Student: The target is a PqqD family protein from Bacteriovoracales.

Target sequence: MANEGSHLGGNMLTKVGKLKTAEENGPIILENAEGKNYEVNSVIAFVWGKLDGATTDDKISEELSTIAQIENKEAQNVVTEAIKALQDVELVEAQA

Starting antibody Fv, each chain numbered sequentially: VH: QVQLVQSGAEVKKPGASVKVSCKASGYTFTDNDLHWVRQAPGQGLEWIGKINPGSGNTHFNQKFEDRATLTVDRSTSTVYMELSSLRSEDTAVYYCAKLSWSSRNYWGQGTTVTVSS VL: DIQMTQSPSSLSASVGDRVTITCRTSGNIISGHAWYQQKPGKAPKLLIYNTYNLEDAVPSRFSGSGSGTDYTLTISSLQPEDFATYYCQHQDLYTVTFGGGTKVEIK

Structure prediction before any mutation:
Amino acid sequence: MANEGSHLGGNMLTKVGKLKTAEENGPIILENAEGKNYEVNSVIAFVWGKLDGATTDDKISEELSTIAQIENKEAQNVVTEAIKALQDVELVEAQA
Amino acid sequence: QVQLVQSGAEVKKPGASVKVSCKASGYTFTDNDLHWVRQAPGQGLEWIGKINPGSGNTHFNQKFEDRATLTVDRSTSTVYMELSSLRSEDTAVYYCAKLSWSSRNYWGQGTTVTVSS
Amino acid sequence: DIQMTQSPSSLSASVGDRVTITCRTSGNIISGHAWYQQKPGKAPKLLIYNTYNLEDAVPSRFSGSGSGTDYTLTISSLQPEDFATYYCQHQDLYTVTFGGGTKVEIK
């Protein structure tokens, strides 16, 4: 049975792994389930933090558009690219 | 046309403060952050911080957090940068800039601040 | 915050040479990467924004590329007016960082 989802990619995504406690104004480090560390900018960390299995890509994009002062279409592109980068390093999973 | 016009050159003694202005025109002032960047003689560009003129929210390079203050006068579309407890290493050209991720950036003409004994 | 290492810090080249300047970021970024040219006594001039986009009136010999942590500015055929210092920049949600600069000198 094919899984049905939103026009933005089907299954809802949820973050996995953990944010390592960053030193004040230090790097943002995300650790995946295999213990591998990835330094990311605040944009990627923002998107990752919003992936809770319930918040849609569209909602994340709206929030990013406001914070970054960019058009919503550009924010949508950034969110899509951030999610791909997070998936590539196993920092998100589809919620079953 | 977007323009950022800064106040004139300043000469200060160590321990003093300086306040540099940046008057913006040609765009919606409250919709866009204004940034401050400095460059000491022979050195690279150093970001100081930014202010959102609509909300008044500020963010700073940690190096400047305890000495830099950004304020706004919305009625004149002007942002102010004040740097306190000046030292000789604060001698630099100070720029205001409208920086954007995905579109054009605009820079003020620069304000030379000289700190000398 | 993301740190950027720009290399080389300086280079000498001849008119007509292909010049490549690199900027390595300490962590992954998606957008907000730019390149600037600065000549002595002048404000920085935007060349490339959002990694690939040429600013208006910038000659087509300039190009940007990169992803993840590796970004480059290329000048396909160096001209005398390209003698300048070049900076990479990253604009994050709340902060901005500049690379250390690359001084390009004409032989």

Tutor: Every structure and outcome here is predicted, not measured.

Student: What happens with heavy N32Y, light S31L and light L93F?

Tutor: They are expected to reduce affinity sharply, and no reliable binding pose emerges. Heavy Asn32 and light Ser31 only graze the target, but light Leu93, in CDR-L3, packs against target Ser42, Val43, Phe46 and Ile67. A rigid ring may fit poorly there.

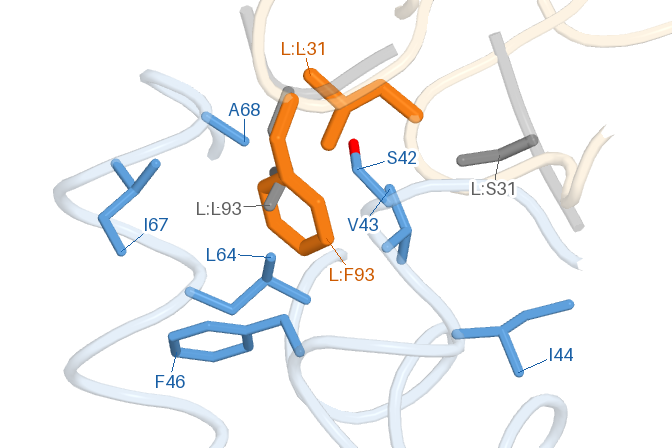
Light L93F and S31L on the earlier pose near target Ser42, Val43 and Phe46, with old side chains gray, new ones orange and target residues blue. In every panel, a dashed line is a polar contact in that particular model; the text follows the consensus of the predictions, so the two can differ.

Student: And heavy D33E with light L93Q?

Tutor: Expect much reduced affinity, with no dependable pose. Heavy Asp33, in CDR-H1, hydrogen-bonds to target Gln69, and glutamate may overreach. Glutamine at light 93 would bring a polar amide into a mostly hydrophobic patch.

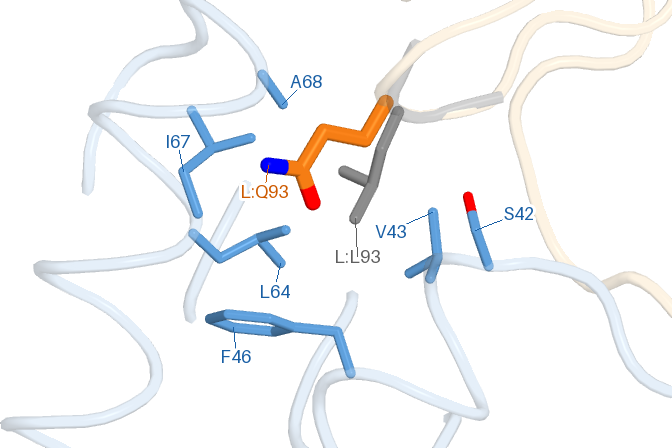
Light L93Q on the earlier pose, near target Val43, Phe46 and Ile67.

Student: What about heavy N57T, W101Y and S102I?

Tutor: Affinity is expected to fall steeply, and the pose becomes uncertain. Heavy Asn57 has no lasting contact. In CDR-H3, Trp101 covers target Val43, Ala68 and Ile70, which tyrosine may do less fully, while Ser102 rests against target Glu74.

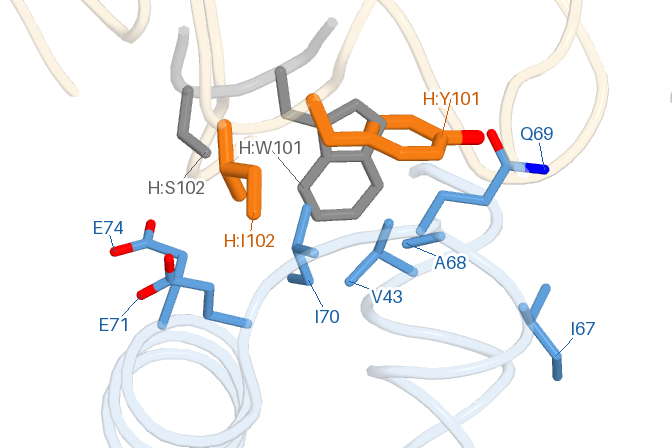
Heavy W101Y and S102I on the earlier pose, near target Val43, Ile70 and Glu74.

Student: Heavy D33E and W101I, plus light N28D?

Tutor: A large reduction in affinity is expected, without a settled pose. Isoleucine lacks heavy Trp101's broad face. Light Asn28, in CDR-L1, makes backbone hydrogen bonds with target Glu39 and Asn41, so aspartate would place a negative charge near that glutamate.

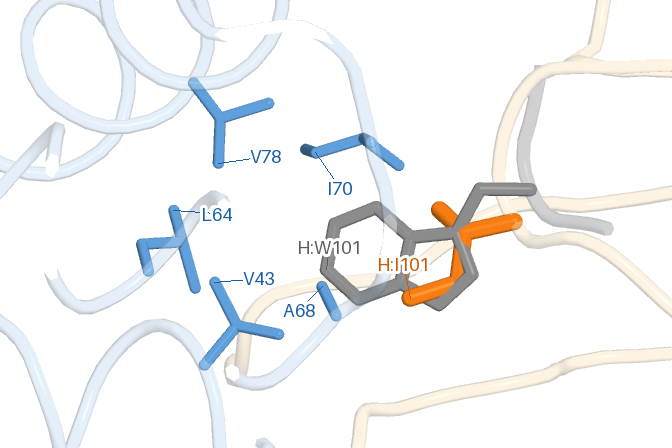
Heavy W101I on the earlier pose, near target Val43, Ala68 and Ile70.

Student: How do heavy S102P, light L93W and light Y94H fare?

Tutor: They are expected to reduce affinity greatly, leaving the placement unresolved. Proline could distort CDR-H3, tryptophan could crowd light Leu93's site, and histidine offers less surface than light Tyr94, which leans on target Ile67.

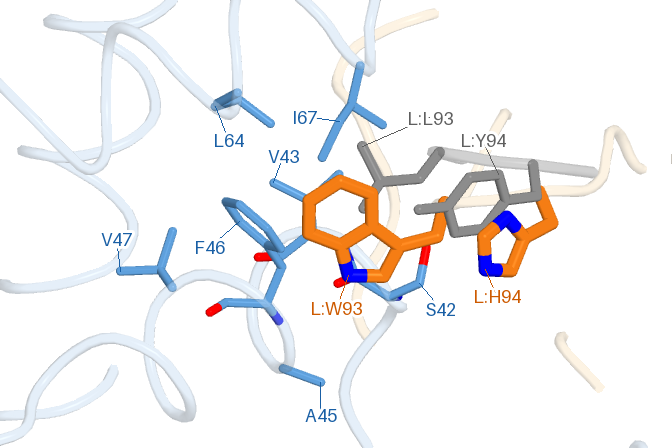
Light L93W and Y94H on the earlier pose, near target Phe46 and Ile67.

Student: Suppose we take heavy D31Q and S102Y.

Tutor: Strongly reduced affinity is the prediction, with no convincing complex. Heavy Asp31 merely brushes target Gln69, so suspicion falls more on the large ring replacing heavy Ser102 beside target Glu74.

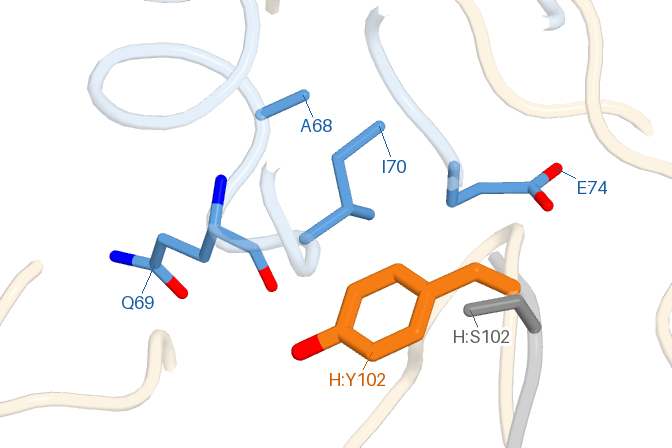
Heavy S102Y on the earlier pose, near target Ile70 and Glu74.

Student: What of light I30S, S31D and L93E?

Tutor: These are expected to reduce affinity severely, and no firm pose remains. Light Ile30 nestles among target helix residues Ile44, Val78, Glu81 and Ala82. Serine would give up much of that packing, while the two acids would be costly to bury near hydrophobic side chains.

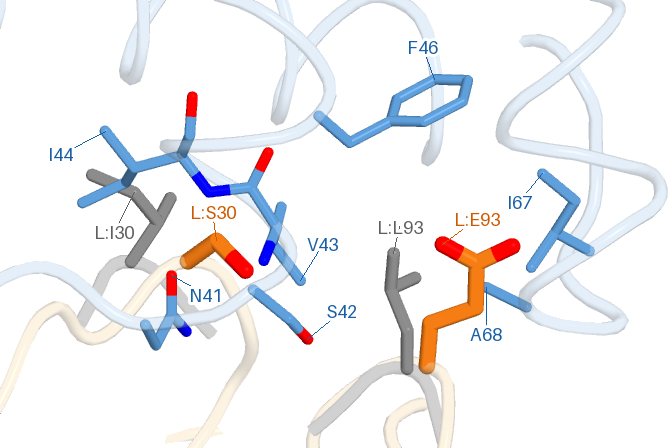
Light I30S and L93E on the earlier pose, near target Val43, Ile44 and Phe46.

Student: Heavy N52S with S102R?

Tutor: The pair is expected to reduce affinity a great deal, with no trustworthy pose. Heavy Asn52, in CDR-H2, hardly reaches target Gln69. Arginine might seem a natural partner for target Glu74, but its bulk may not fit where serine does.

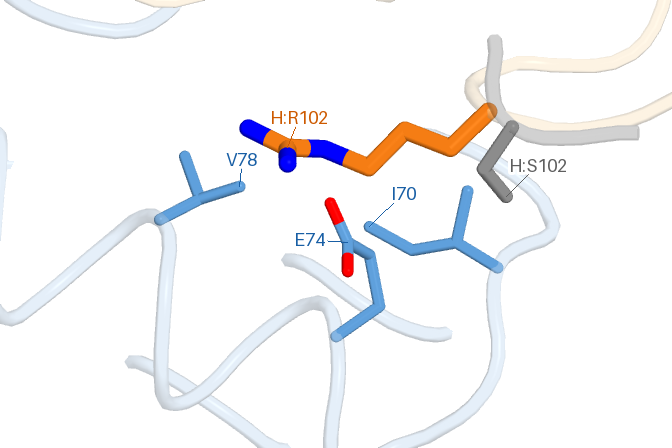
Heavy S102R on the earlier pose, near target Ile70, Glu74 and Val78.

Student: And heavy S102G with light G27K and I30L?

Tutor: Predicted affinity is drastically reduced, and the pose is undefined. Losing heavy Ser102's side chain could loosen CDR-H3. Light Gly27 skims target Glu39 and Val40 and may permit a bend that lysine resists, while leucine branches differently from light Ile30.

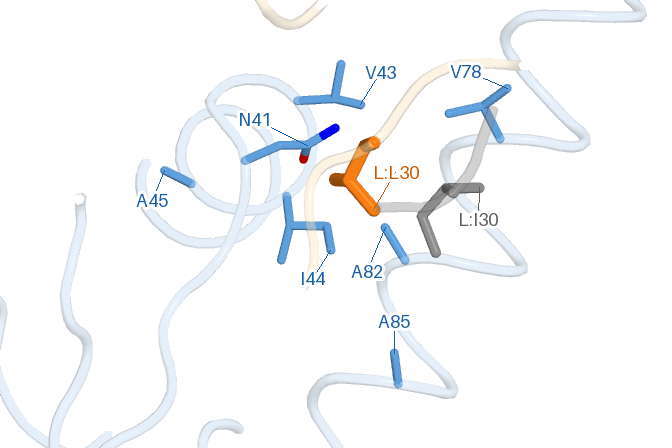
Light I30L on the earlier pose, near target Ile44, Val78 and Ala82.

Student: What do light I30M, N50D and Y94G do?

Tutor: They are expected to reduce affinity markedly, with no credible docking. Light Asn50, in CDR-L2, hydrogen-bonds to target Glu74, which would probably repel aspartate. Glycine removes the ring that meets target Ile67, and methionine is longer and floppier than light Ile30.

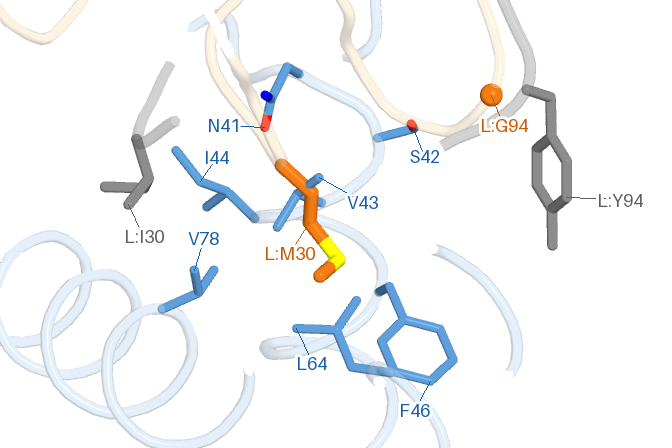
Light I30M and Y94G on the earlier pose, near target Ser42, Ile44 and Val78.

Student: Heavy D33S with light I29Y?

Tutor: We should expect sharply reduced affinity and no clear pose. Serine may fall short of heavy Asp33's partner, target Gln69. Light Ile29 packs against target Asn41, as do light Ile2, His90 and Asp92, so tyrosine may lack room.

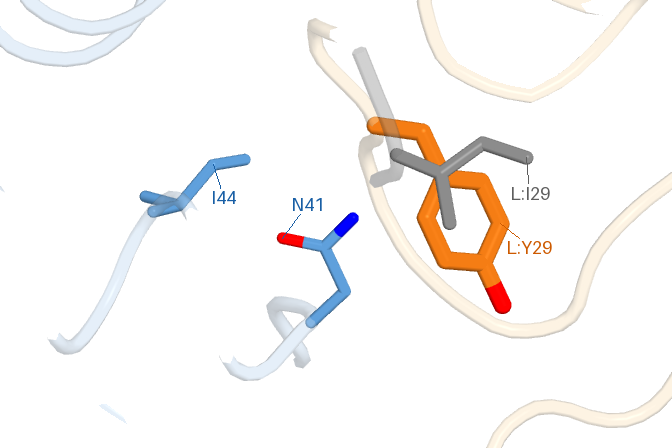
Light I29Y beside target Asn41 and Ile44.

Student: How about light G27T, N28F and L93S?

Tutor: A steep reduction in affinity is expected, with the pose in doubt. Serine would leave much of light Leu93's hydrophobic site empty, and the two bulkier CDR-L1 residues could disturb the backbone pairing with target Glu39 and Asn41.

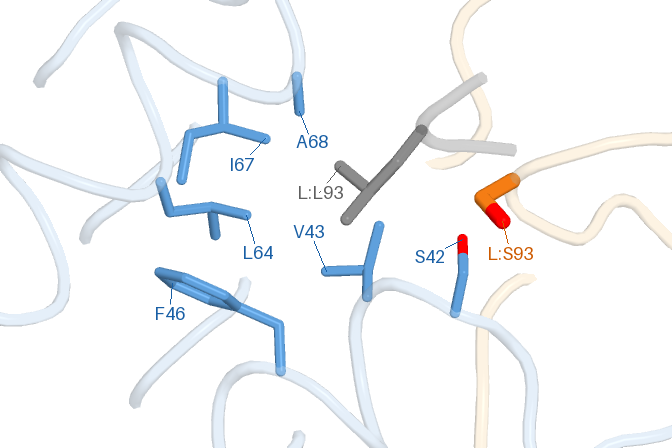
Light L93S beside target Val43, Phe46 and Ile67.

Student: And light N28L with Y94W?

Tutor: This variant is expected to enhance affinity and becomes the reference. Light Leu28 keeps the backbone bonds to target Glu39 and Asn41 and adds packing against Val40. Light Trp94 only brushes target Ser42 and Ile67, whereas tyrosine packed on Ile67. The new hydrophobic contact at 28 is the likelier explanation, but neither mutation appears alone.

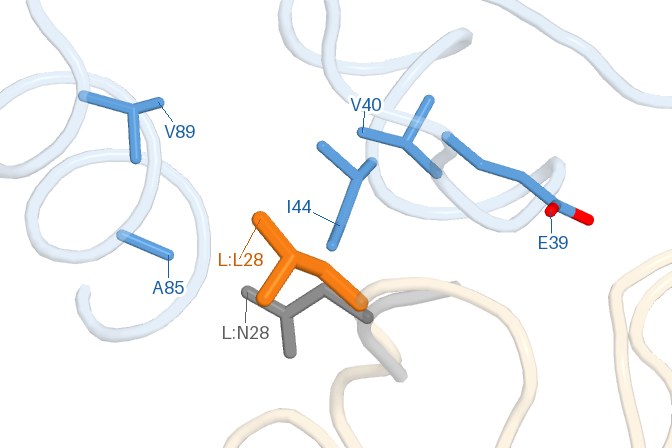
Light N28L near target Glu39, Val40 and Val89.

Student: On that reference, what about heavy N32S with light I30V and S31N?

Tutor: These are expected to enhance affinity, so all three join the reference. Light Val30 retains isoleucine's contacts with target Ile44, Glu81 and Ala82. Light Asn31 reaches target Val43 as well as Val78, which serine already met, and heavy Ser32 loses a faint touch on Gln69. A snugger CDR-L1 is plausible, though the credit cannot be divided.

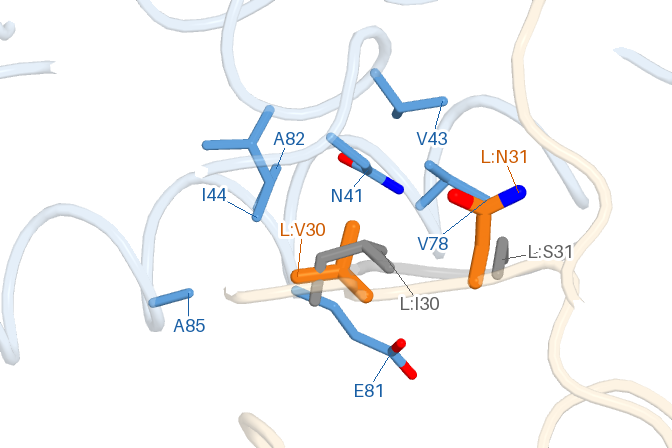
Light I30V and S31N near target Val43, Ile44, Val78 and Ala82.

Student: Heavy D33Y with light V30L?

Tutor: That is expected to reduce affinity, so the reference stands. Heavy Asp33 by now only grazes target Gln69. Tyrosine packs against it and makes a backbone hydrogen bond, as does heavy Thr30's backbone. Light Leu30 meets the same target residues as valine. The contacts don't explain the loss.

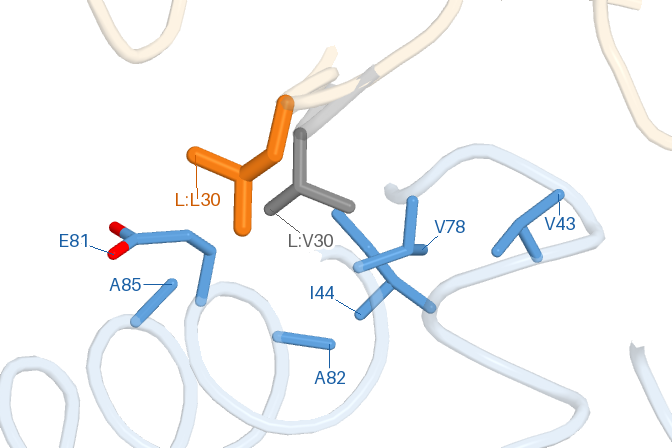
Light V30L near target Ile44, Glu81 and Ala82.

Student: What about heavy N52Y with light L28N and V30Q?

Tutor: Greatly reduced affinity is expected, and no reliable pose is found. Light Leu28 packs against target Val40 and Val89 in the reference, and light Val30 against Ile44 and Ala82, so amides would weaken two hydrophobic contacts at once. Heavy Asn52 is marginal, though tyrosine adds considerable bulk.

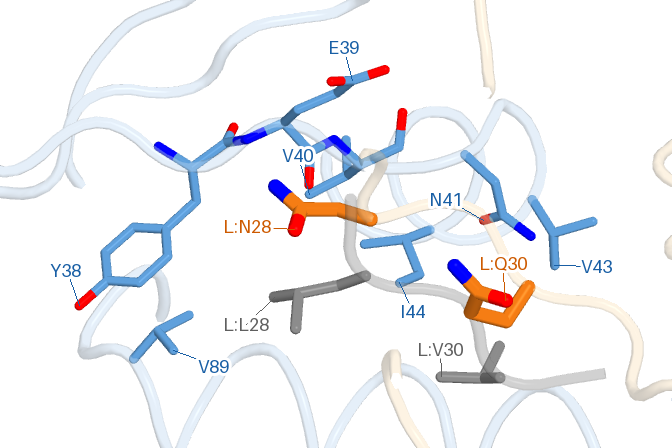
Light V30Q and L28N on the earlier pose, near target Val40, Ile44 and Val89.

Student: Heavy N52D with light G27F and L93R?

Tutor: The variant is expected to reduce affinity substantially, and its placement is unclear. Light Leu93 now lies against target Ser42, Val43, Phe46 and Ala68, probably a poor home for arginine's charge. The other two positions scarcely meet the target, but phenylalanine could strain the loop at light Gly27.

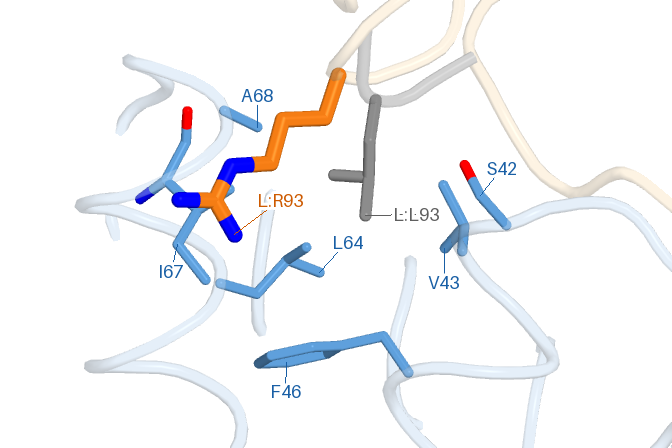
Light L93R on the earlier pose, near target Val43, Phe46 and Ala68.

Student: And light N50Y with D92L?

Tutor: Expect a severe reduction in affinity, with no dependable pose. Light Asp92 hydrogen-bonds to target Asn41 and Ser42 and to the backbone of Ser42 and Val43. An acid suits such a helix start, where backbone NH groups are exposed, and leucine cannot accept those bonds. Tyrosine may also disrupt light Asn50's bond to target Glu74.

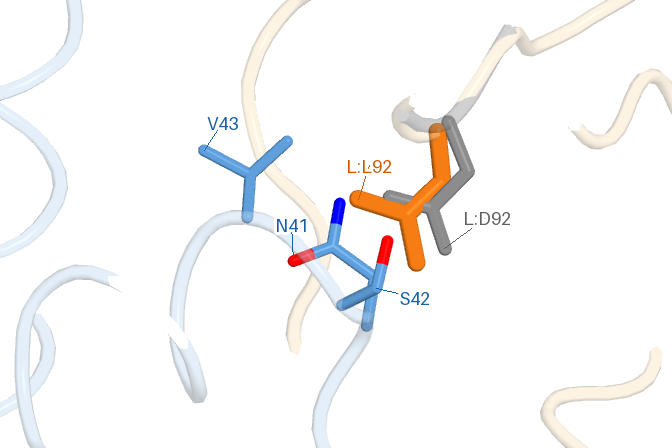
Light D92L on the earlier pose, near target Asn41, Ser42 and Val43.

Student: Which design is best overall?

Tutor: The one carrying heavy N32S and light N28L, I30V, S31N and Y94W. It is expected to enhance affinity greatly over the start, and its interface is predicted with confidence.

Final sequence: VH: QVQLVQSGAEVKKPGASVKVSCKASGYTFTDSDLHWVRQAPGQGLEWIGKINPGSGNTHFNQKFEDRATLTVDRSTSTVYMELSSLRSEDTAVYYCAKLSWSSRNYWGQGTTVTVSS VL: DIQMTQSPSSLSASVGDRVTITCRTSGLIVNGHAWYQQKPGKAPKLLIYNTYNLEDAVPSRFSGSGSGTDYTLTISSLQPEDFATYYCQHQDLWTVTFGGGTKVEIK

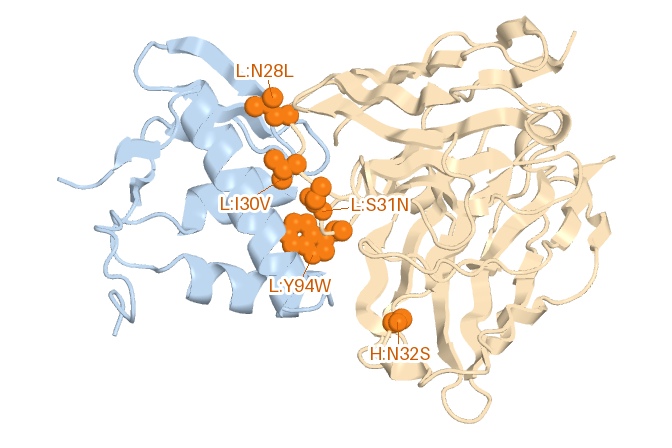
The whole final complex, target pale blue and binder pale orange, with side chains that differ from the start as orange spheres.

Student: What does this target want from a binder?

Tutor: The predictions favor an interface carried mainly by the light chain. At its polar center, light Asp92 caps the target helix beginning at Ser42, light His90 bonds to target Asn41, and the backbone of light 28 pairs with target Glu39 and Asn41. Light Ser26 and Asn50 supply neutral hydrogen-bond partners for target Glu39 and Glu74.

Around that, they favor well-fitted hydrophobic side chains: leucine at light 28 against target Val40 and Val89, a compact beta-branched residue at light 30 against Ile44 and Ala82, leucine at light 93 against Val43 and Phe46, and tryptophan at heavy 101 over Val43, Ala68, Ile70 and Val78.

They disfavor polar or charged replacements at those hydrophobic sites, rings at light 93, acids beside the target's glutamates, and replacing light Gly27 or heavy Ser102. Extra contact with target Gln69 brings no evident gain. Since every variant combines mutations, these preferences are inferences from groups of changes.